User: The target is a gamma carbonic anhydrase family protein from Actinomycetes, possibly a single domain of it. Where does this 66-residue minibinder sit on it?

Target: MLLEHRGARPVVPESAYVAPSAVLCGAVVLGERARILHGAVLTAENGEVRVGADVVVMENALVRSRAGHPAILGDAVLVGPHAHVNGAVAEDEVFIATGASMSPERSRAPGRSCGSTACCT

Starting binder: GLSLRELIDRFKAHPFAERYFSLQGIPFDPSADGPAPDASPKTKRIWRVMFRQLEENPEAMEELLQ

Predicted starting complex, target first:
Amino acid sequence: MLLEHRGARPVVPESAYVAPSAVLCGAVVLGERARILHGAVLTAENGEVRVGADVVVMENALVRSRAGHPAILGDAVLVGPHAHVNGAVAEDEVFIATGASMSPERSRAPGRSCGSTACCT
Amino acid sequence: GLSLRELIDRFKAHPFAERYFSLQGIPFDPSADGPAPDASPKTKRIWRVMFRQLEENPEAMEELLQ
């Protein structure tokens, strides 16, 4: 489901996959071949959500921007099931494990993965 | 780090590897020890990413099975 918010619409390339049960709302920009799986939610309530090429956002993950903190997923990032990216930057090739959380205070760890409570920063 | 043989053994044993390759549109061959020499840049990148995660982030890779 693709939803407009504050005059911004999601941008989904033809090469991307968005599951029928996924929700994209507002200024969400997907990269080429991105895969947004079932029940995932990407919301740009304030600011922007940017998703790199070959990103996978797995089932029931939540990716959202915060005021002053866009959510940015680098190329080939994996967002694990039930993970939460909240106004954070996951640099290229970061894997975010099942149920892990990222916040602006825990961004900036290139090529690393986040465990359950440890964030890449 | 791990030897190349140890990484290959971890890759073949890890249930998430096949799923991740499927999501990326890359054939999963459990007898292969890496990408073909003429594989696309994306395919080579995804193999490298998977091996890096298995070597550097084994706890996160286990949590992906949850």

Expert: It lies across loops, where the target's hydrophobic L37, V56, M58, L78 and F95 are flanked by acidic D54, E59, D92 and E93. The binder meets them mainly with helices 2, 3 and 4. All structures and binding effects here are computed estimates, untested by experiment.

User: What does the mutation E56Q do to the starting binder?

Expert: Predicted binding is weaker. Binder E56, in helix 3, only grazes target G111, and glutamine makes no lasting contact. Elsewhere, binder N57 loses its hydrogen bond to target S113. Such a marginal position leaves the cause unclear. The starting design stays the current lead.

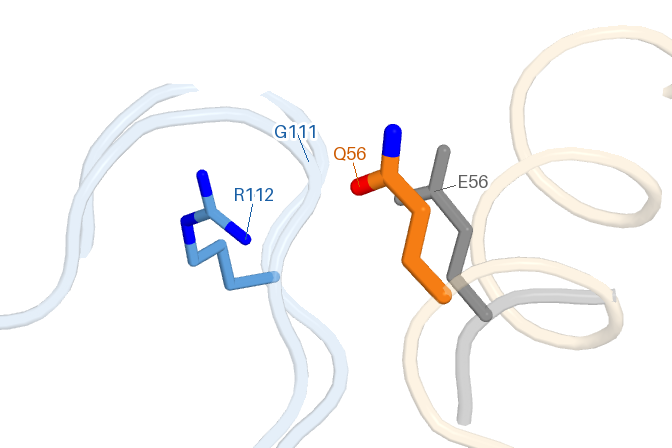
E56Q near target G111 and R112, with the old side chain gray, the new one orange and target residues blue. Dashes in these pictures mark polar contacts in a single prediction; a bond that most other predictions lack is treated as absent in the text.

User: What about R45A?

Expert: The modelled interaction gets much weaker. From helix 3, binder R45 forms salt bridges with target D92 and E93, which alanine can neither reach nor pair with. This single mutation suggests that a long, positive side chain matters opposite the acidic patch.

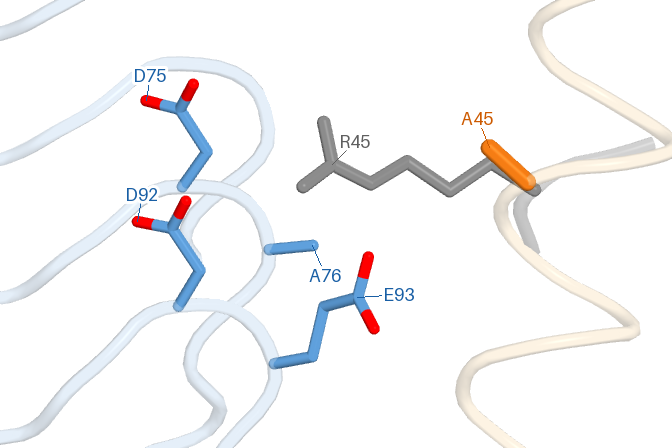
R45A with target D75, D92 and E93.

User: How do Q24N and A60Q fare together?

Expert: The pair is far inferior by the score. In helix 2, binder Q24 hydrogen-bonds to the backbone of target D54, and the shorter asparagine loses that bond. In helix 4, Q60 gains a bond to the backbone of target S113, which alanine only brushes. Lost reach at 24 may be the cost, but neither mutation is isolated.

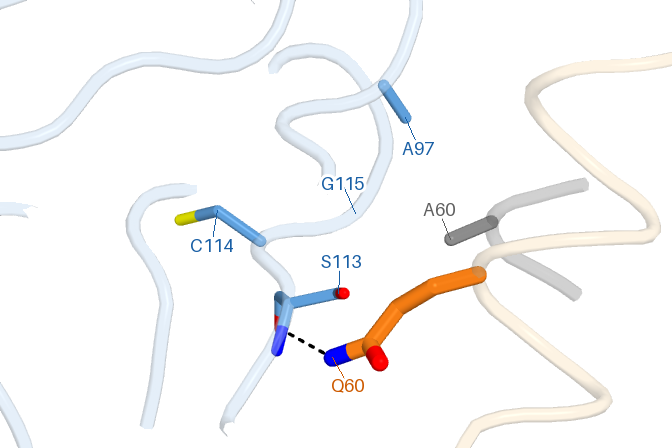
A60Q with target A97, S113 and C114.

User: And Q53M?

Expert: It weakens predicted binding. Binder Q53, in helix 3, hydrogen-bonds to target S113 and the backbone of E93. Methionine lies against target L78 and F95 but makes neither bond, and binder Y20 and V49 lose contact with F95. Hydrophobic contact seems a poor exchange for the amide's bonds.

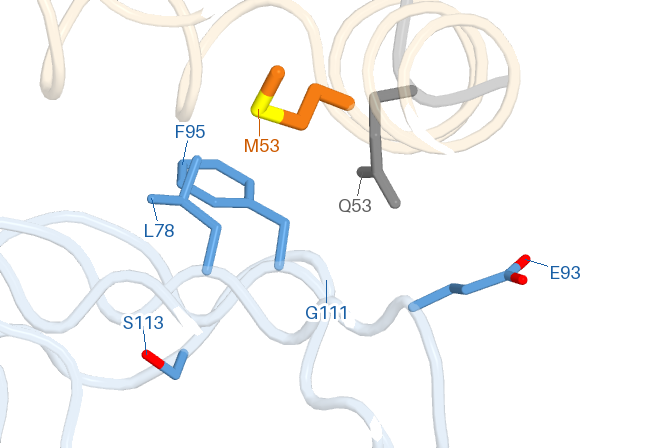
Q53M with target L78, E93, F95 and S113.

User: What happens with E56L and L64I?

Expert: The modelled interaction gets weaker. Binder L56 finds no steady partner. In helix 4, I64 keeps leucine's contacts with target L78 and A97 and adds F95, so the contacts don't explain the decline. The starting design still leads.

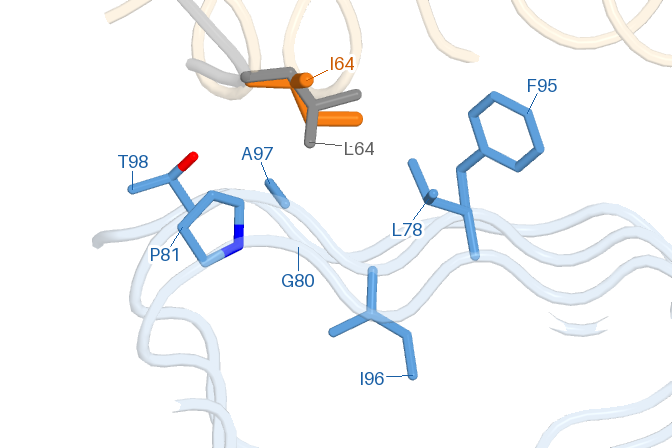
L64I with target L78, F95 and A97.

User: What does Q53N do?

Expert: Predicted binding is stronger, and this becomes the current lead. Binder N53 gives up the bond to target S113 but hydrogen-bonds to the backbone of both E93 and F95. Binder N57 also bonds to the F95 backbone, while M50 gains contact with F95 and A60 with target A97. The shorter amide probably lets the binder settle more snugly along this stretch.

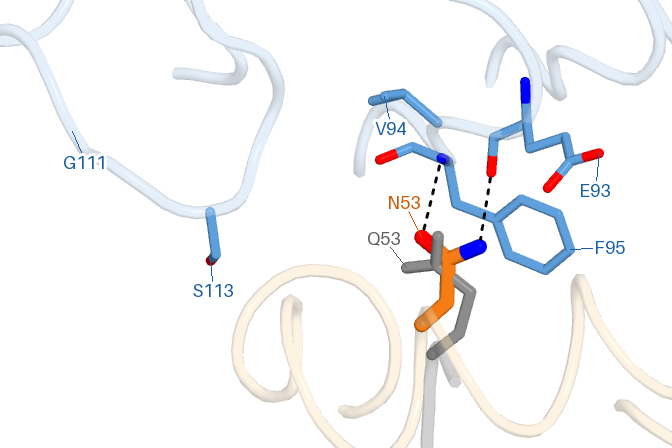
Q53N with target E93, F95 and S113.

User: How do V49I and L64H compare with that lead?

Expert: They are far inferior by the score. Binder I49, in helix 3, touches target E93 and F95 as valine does. H64 leaves target L78 and F95 for A97 and hydrogen bonds with T98, and binder L23 loses its backbone bond to target R35. Abandoning the hydrophobic patch is a plausible cause, though the mutations come together.

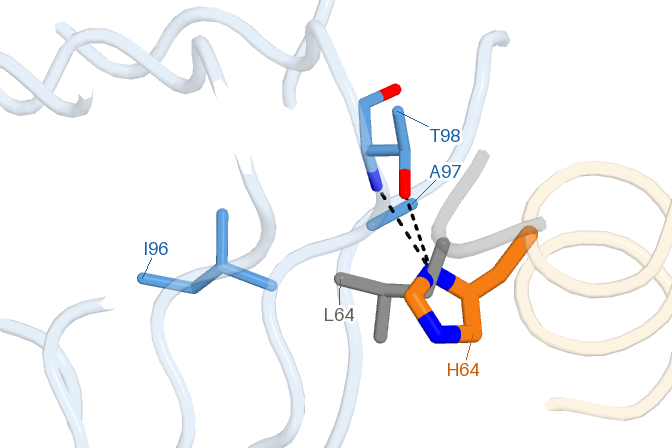
L64H with target I96, A97 and T98, the old binder overlaid on the new pose.

User: And L64H with E63R?

Expert: Predicted binding weakens. In helix 4, binder R63 stays against target A97 and hydrogen-bonds with T98, much as glutamate does. H64 keeps target L78 and bonds to T98, but again loses F95. The new polar contact may not repay the lost leucine packing.

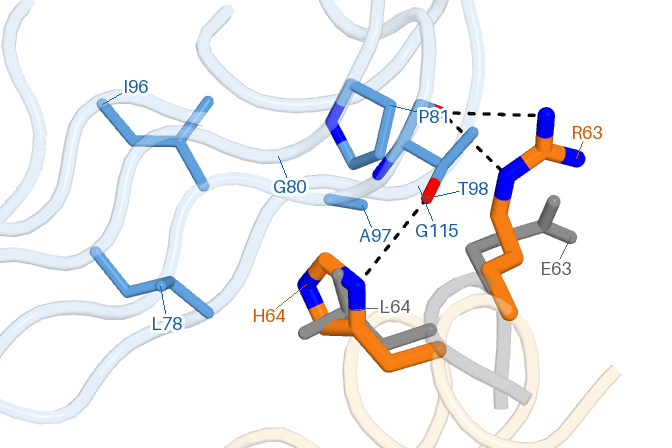
L64H and E63R with target L78, A97 and T98.

User: What comes of Y20F and A60I?

Expert: The modelled interaction gets much weaker. Binder Y20, in helix 2, rests on target L78 and F95, whereas phenylalanine only skims L78. I60 trades target A97 for S113 through G115, and binder N53 and N57 lose their bonds to the F95 backbone. Extra bulk at 60 may shift the binder, though the missing hydroxyl could also matter.

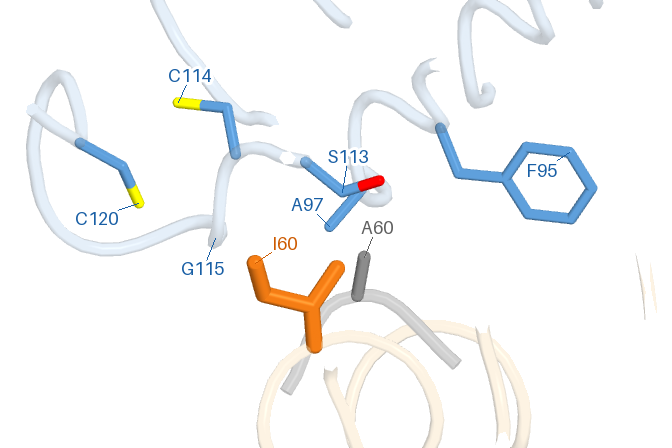
A60I with target F95, A97, S113 and C114.

User: What about N57Y with L64N?

Expert: This variant is inferior by the score. Binder N57, in the loop after helix 3, bonds to the backbone of target F95, while tyrosine merely brushes target A109. N64 swaps target L78 and F95 for A97 and hydrogen bonds with T98. Either loss around F95 could be responsible.

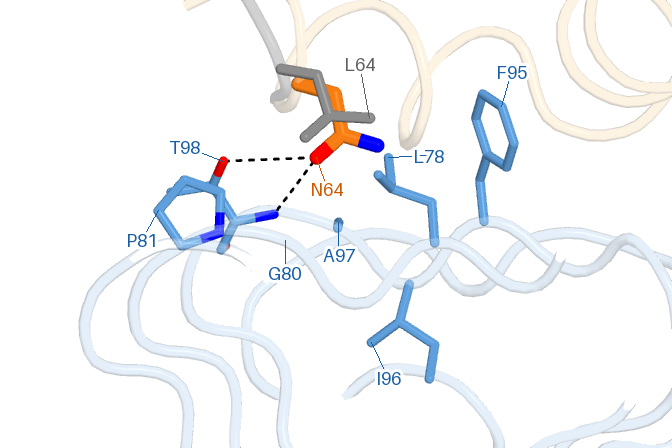
L64N with target L78, F95 and T98.

User: How does a step with Y20V and M50F turn out?

Expert: Predicted binding is far weaker, and no reliable bound arrangement emerges. In the lead, binder Y20 covers target L78 and F95, and M50 touches F95. Shrinking one and enlarging the other might spoil that fit, but there are no trustworthy new contacts to check.

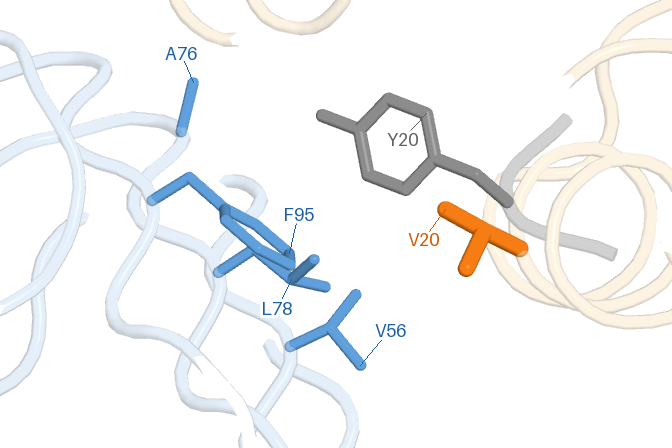
Y20V with target V56, L78 and F95.

User: And V49A with N53Q?

Expert: The modelled interaction weakens sharply. Binder A49 still touches target E93 and F95, and Q53 keeps the backbone bonds to both, but binder M50 and N57 lose their contacts with F95. Glutamine's return fits the earlier preference for asparagine, and alanine may fill its space less well. The Q53N design still leads.

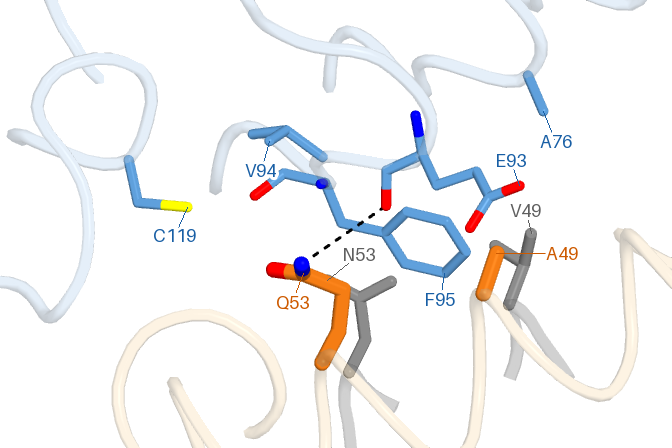
N53Q and V49A with target E93, V94 and F95.

User: What do V49I and M50V do?

Expert: The pair is superior by the score, and both join the current lead. Binder I49 keeps contact with target E93 and F95, while V50 largely withdraws from F95. Binder Y20 gains target V56, and R45 trades salt bridges with target D75 and D92 for one with D54. The helix may sit better with its bulk redistributed, but neither mutation can take sole credit.

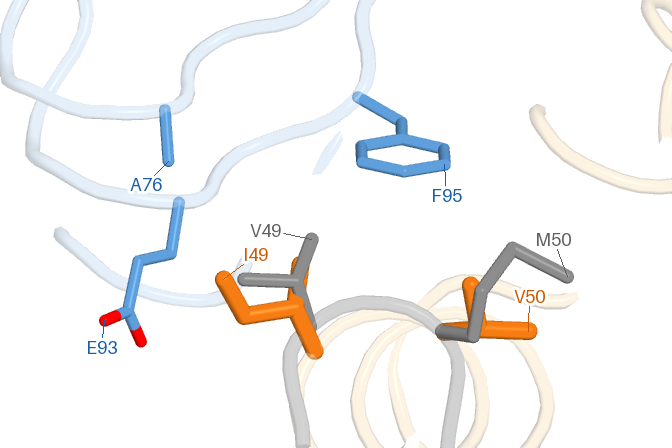
V49I and M50V with target A76, E93 and F95.

User: What about L23F and A60F?

Expert: Predicted binding becomes much weaker. In helix 2, binder F23 keeps leucine's contacts with target R35, L37 and V56 but loses the backbone bond to R35. F60 reaches target F95, I96 and A97, while binder F16 and L64 lose F95. The added rings may crowd out existing packing.

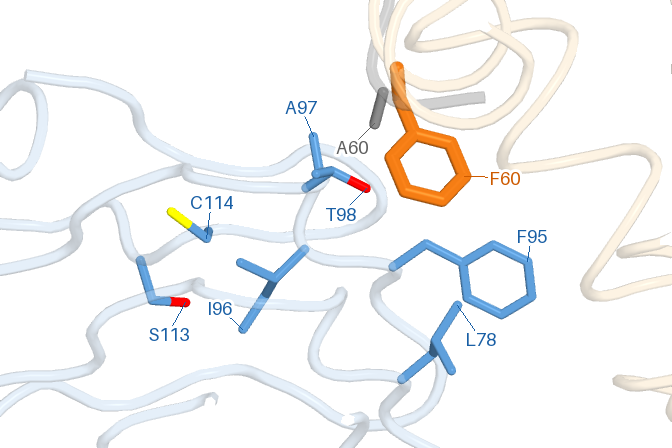
A60F with target F95, I96 and A97.

User: How do E18A and I26V fare?

Expert: The modelled interaction gets stronger, so both carry forward. Binder position 18, in helix 2, and 26, in the following loop, have no persistent target contact before or after. Alanine might favor the helix, or dropping a negative charge might suit the acidic site, but the contacts offer no explanation.

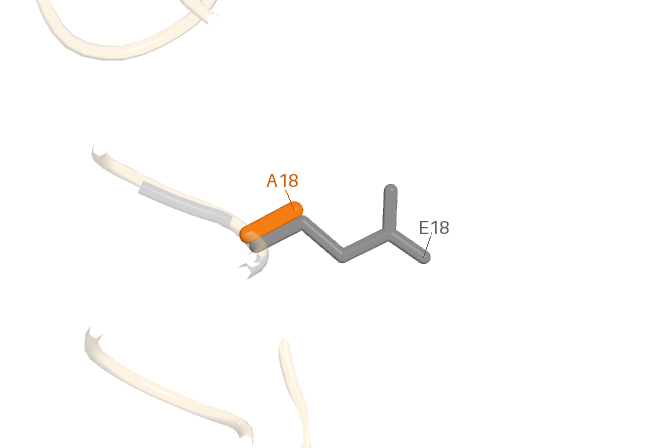
E18A, with no target residue close enough to be drawn.

User: What happens with V50E and N57R?

Expert: Predicted binding is far weaker, with no dependable placement of the binder. In the lead, binder V50 lies at the edge of target F95 and N57 bonds to its backbone. Charges may be unwelcome beside that ring, though this is only an inference.

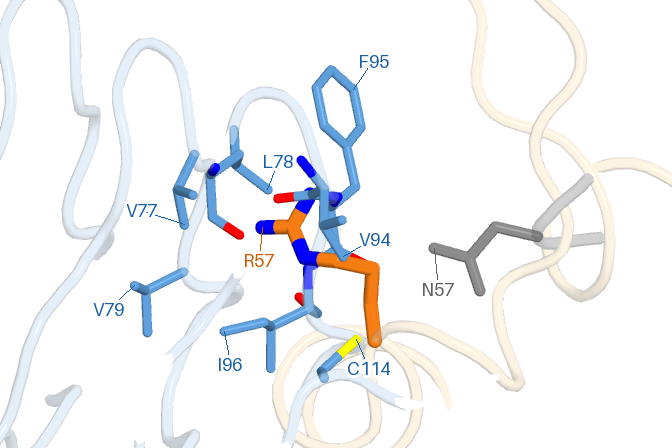
N57R overlaid on the earlier design's pose, with target L78, V94, F95 and I96.

User: And N53M with L64T?

Expert: That step is far inferior by the score. Binder M53 touches target F95 but loses the backbone bonds to E93 and F95, and binder N57 loses its bond too. T64 keeps F95 and bonds to target T98, giving up L78 and A97. This echoes Q53M, although threonine may share the cost.

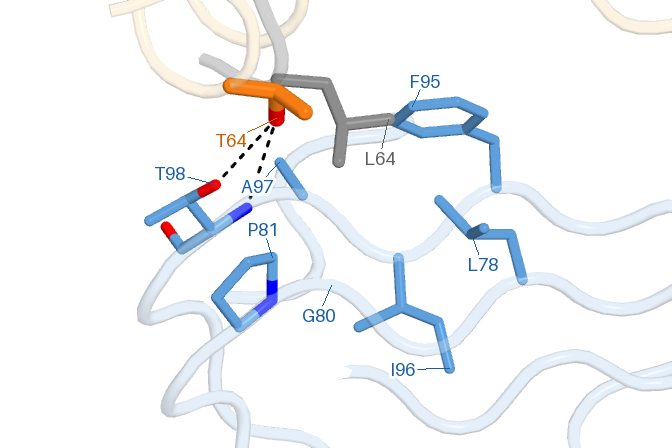
L64T with target L78, F95, A97 and T98.

User: Which design is best overall?

Expert: The one carrying E18A, I26V, V49I, M50V and Q53N. Its predicted binding is far stronger than the starting design's, and its interface is modelled with confidence.

Final binder: GLSLRELIDRFKAHPFAARYFSLQGVPFDPSADGPAPDASPKTKRIWRIVFRNLEENPEAMEELLQ

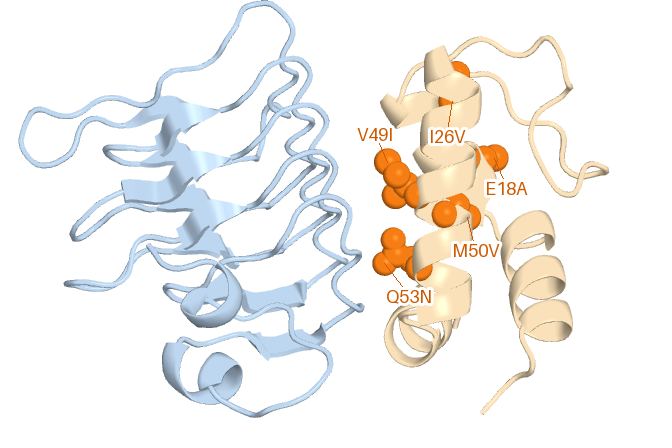
The final complex, with the target pale blue, the binder pale orange and side chains that differ from the start as orange spheres.

User: What does this target want from a binder?

Expert: The predictions favor hydrophobic cover for target L78 and F95, supplied by binder F16, Y20, I49, M61 and L64, with L23 against target L37 and V56. They favor amides that reach the target's backbone: binder N53 for E93 and F95, N57 for F95, and Q24 for D54. Positive side chains belong opposite the acidic rim, with binder R45 facing target D54 and E93, supported by R19, K42 and R52.

Single mutations give the clearest evidence: keep arginine at binder position 45, prefer asparagine to glutamine or methionine at 53, and don't neutralize E56 to glutamine. Paired mutations suggest, less firmly, keeping Y20 and a small A60, and avoiding charges at 50 and 57. They also argue against polar residues at 64, which repeatedly bond to target T98 in designs with weaker predicted binding.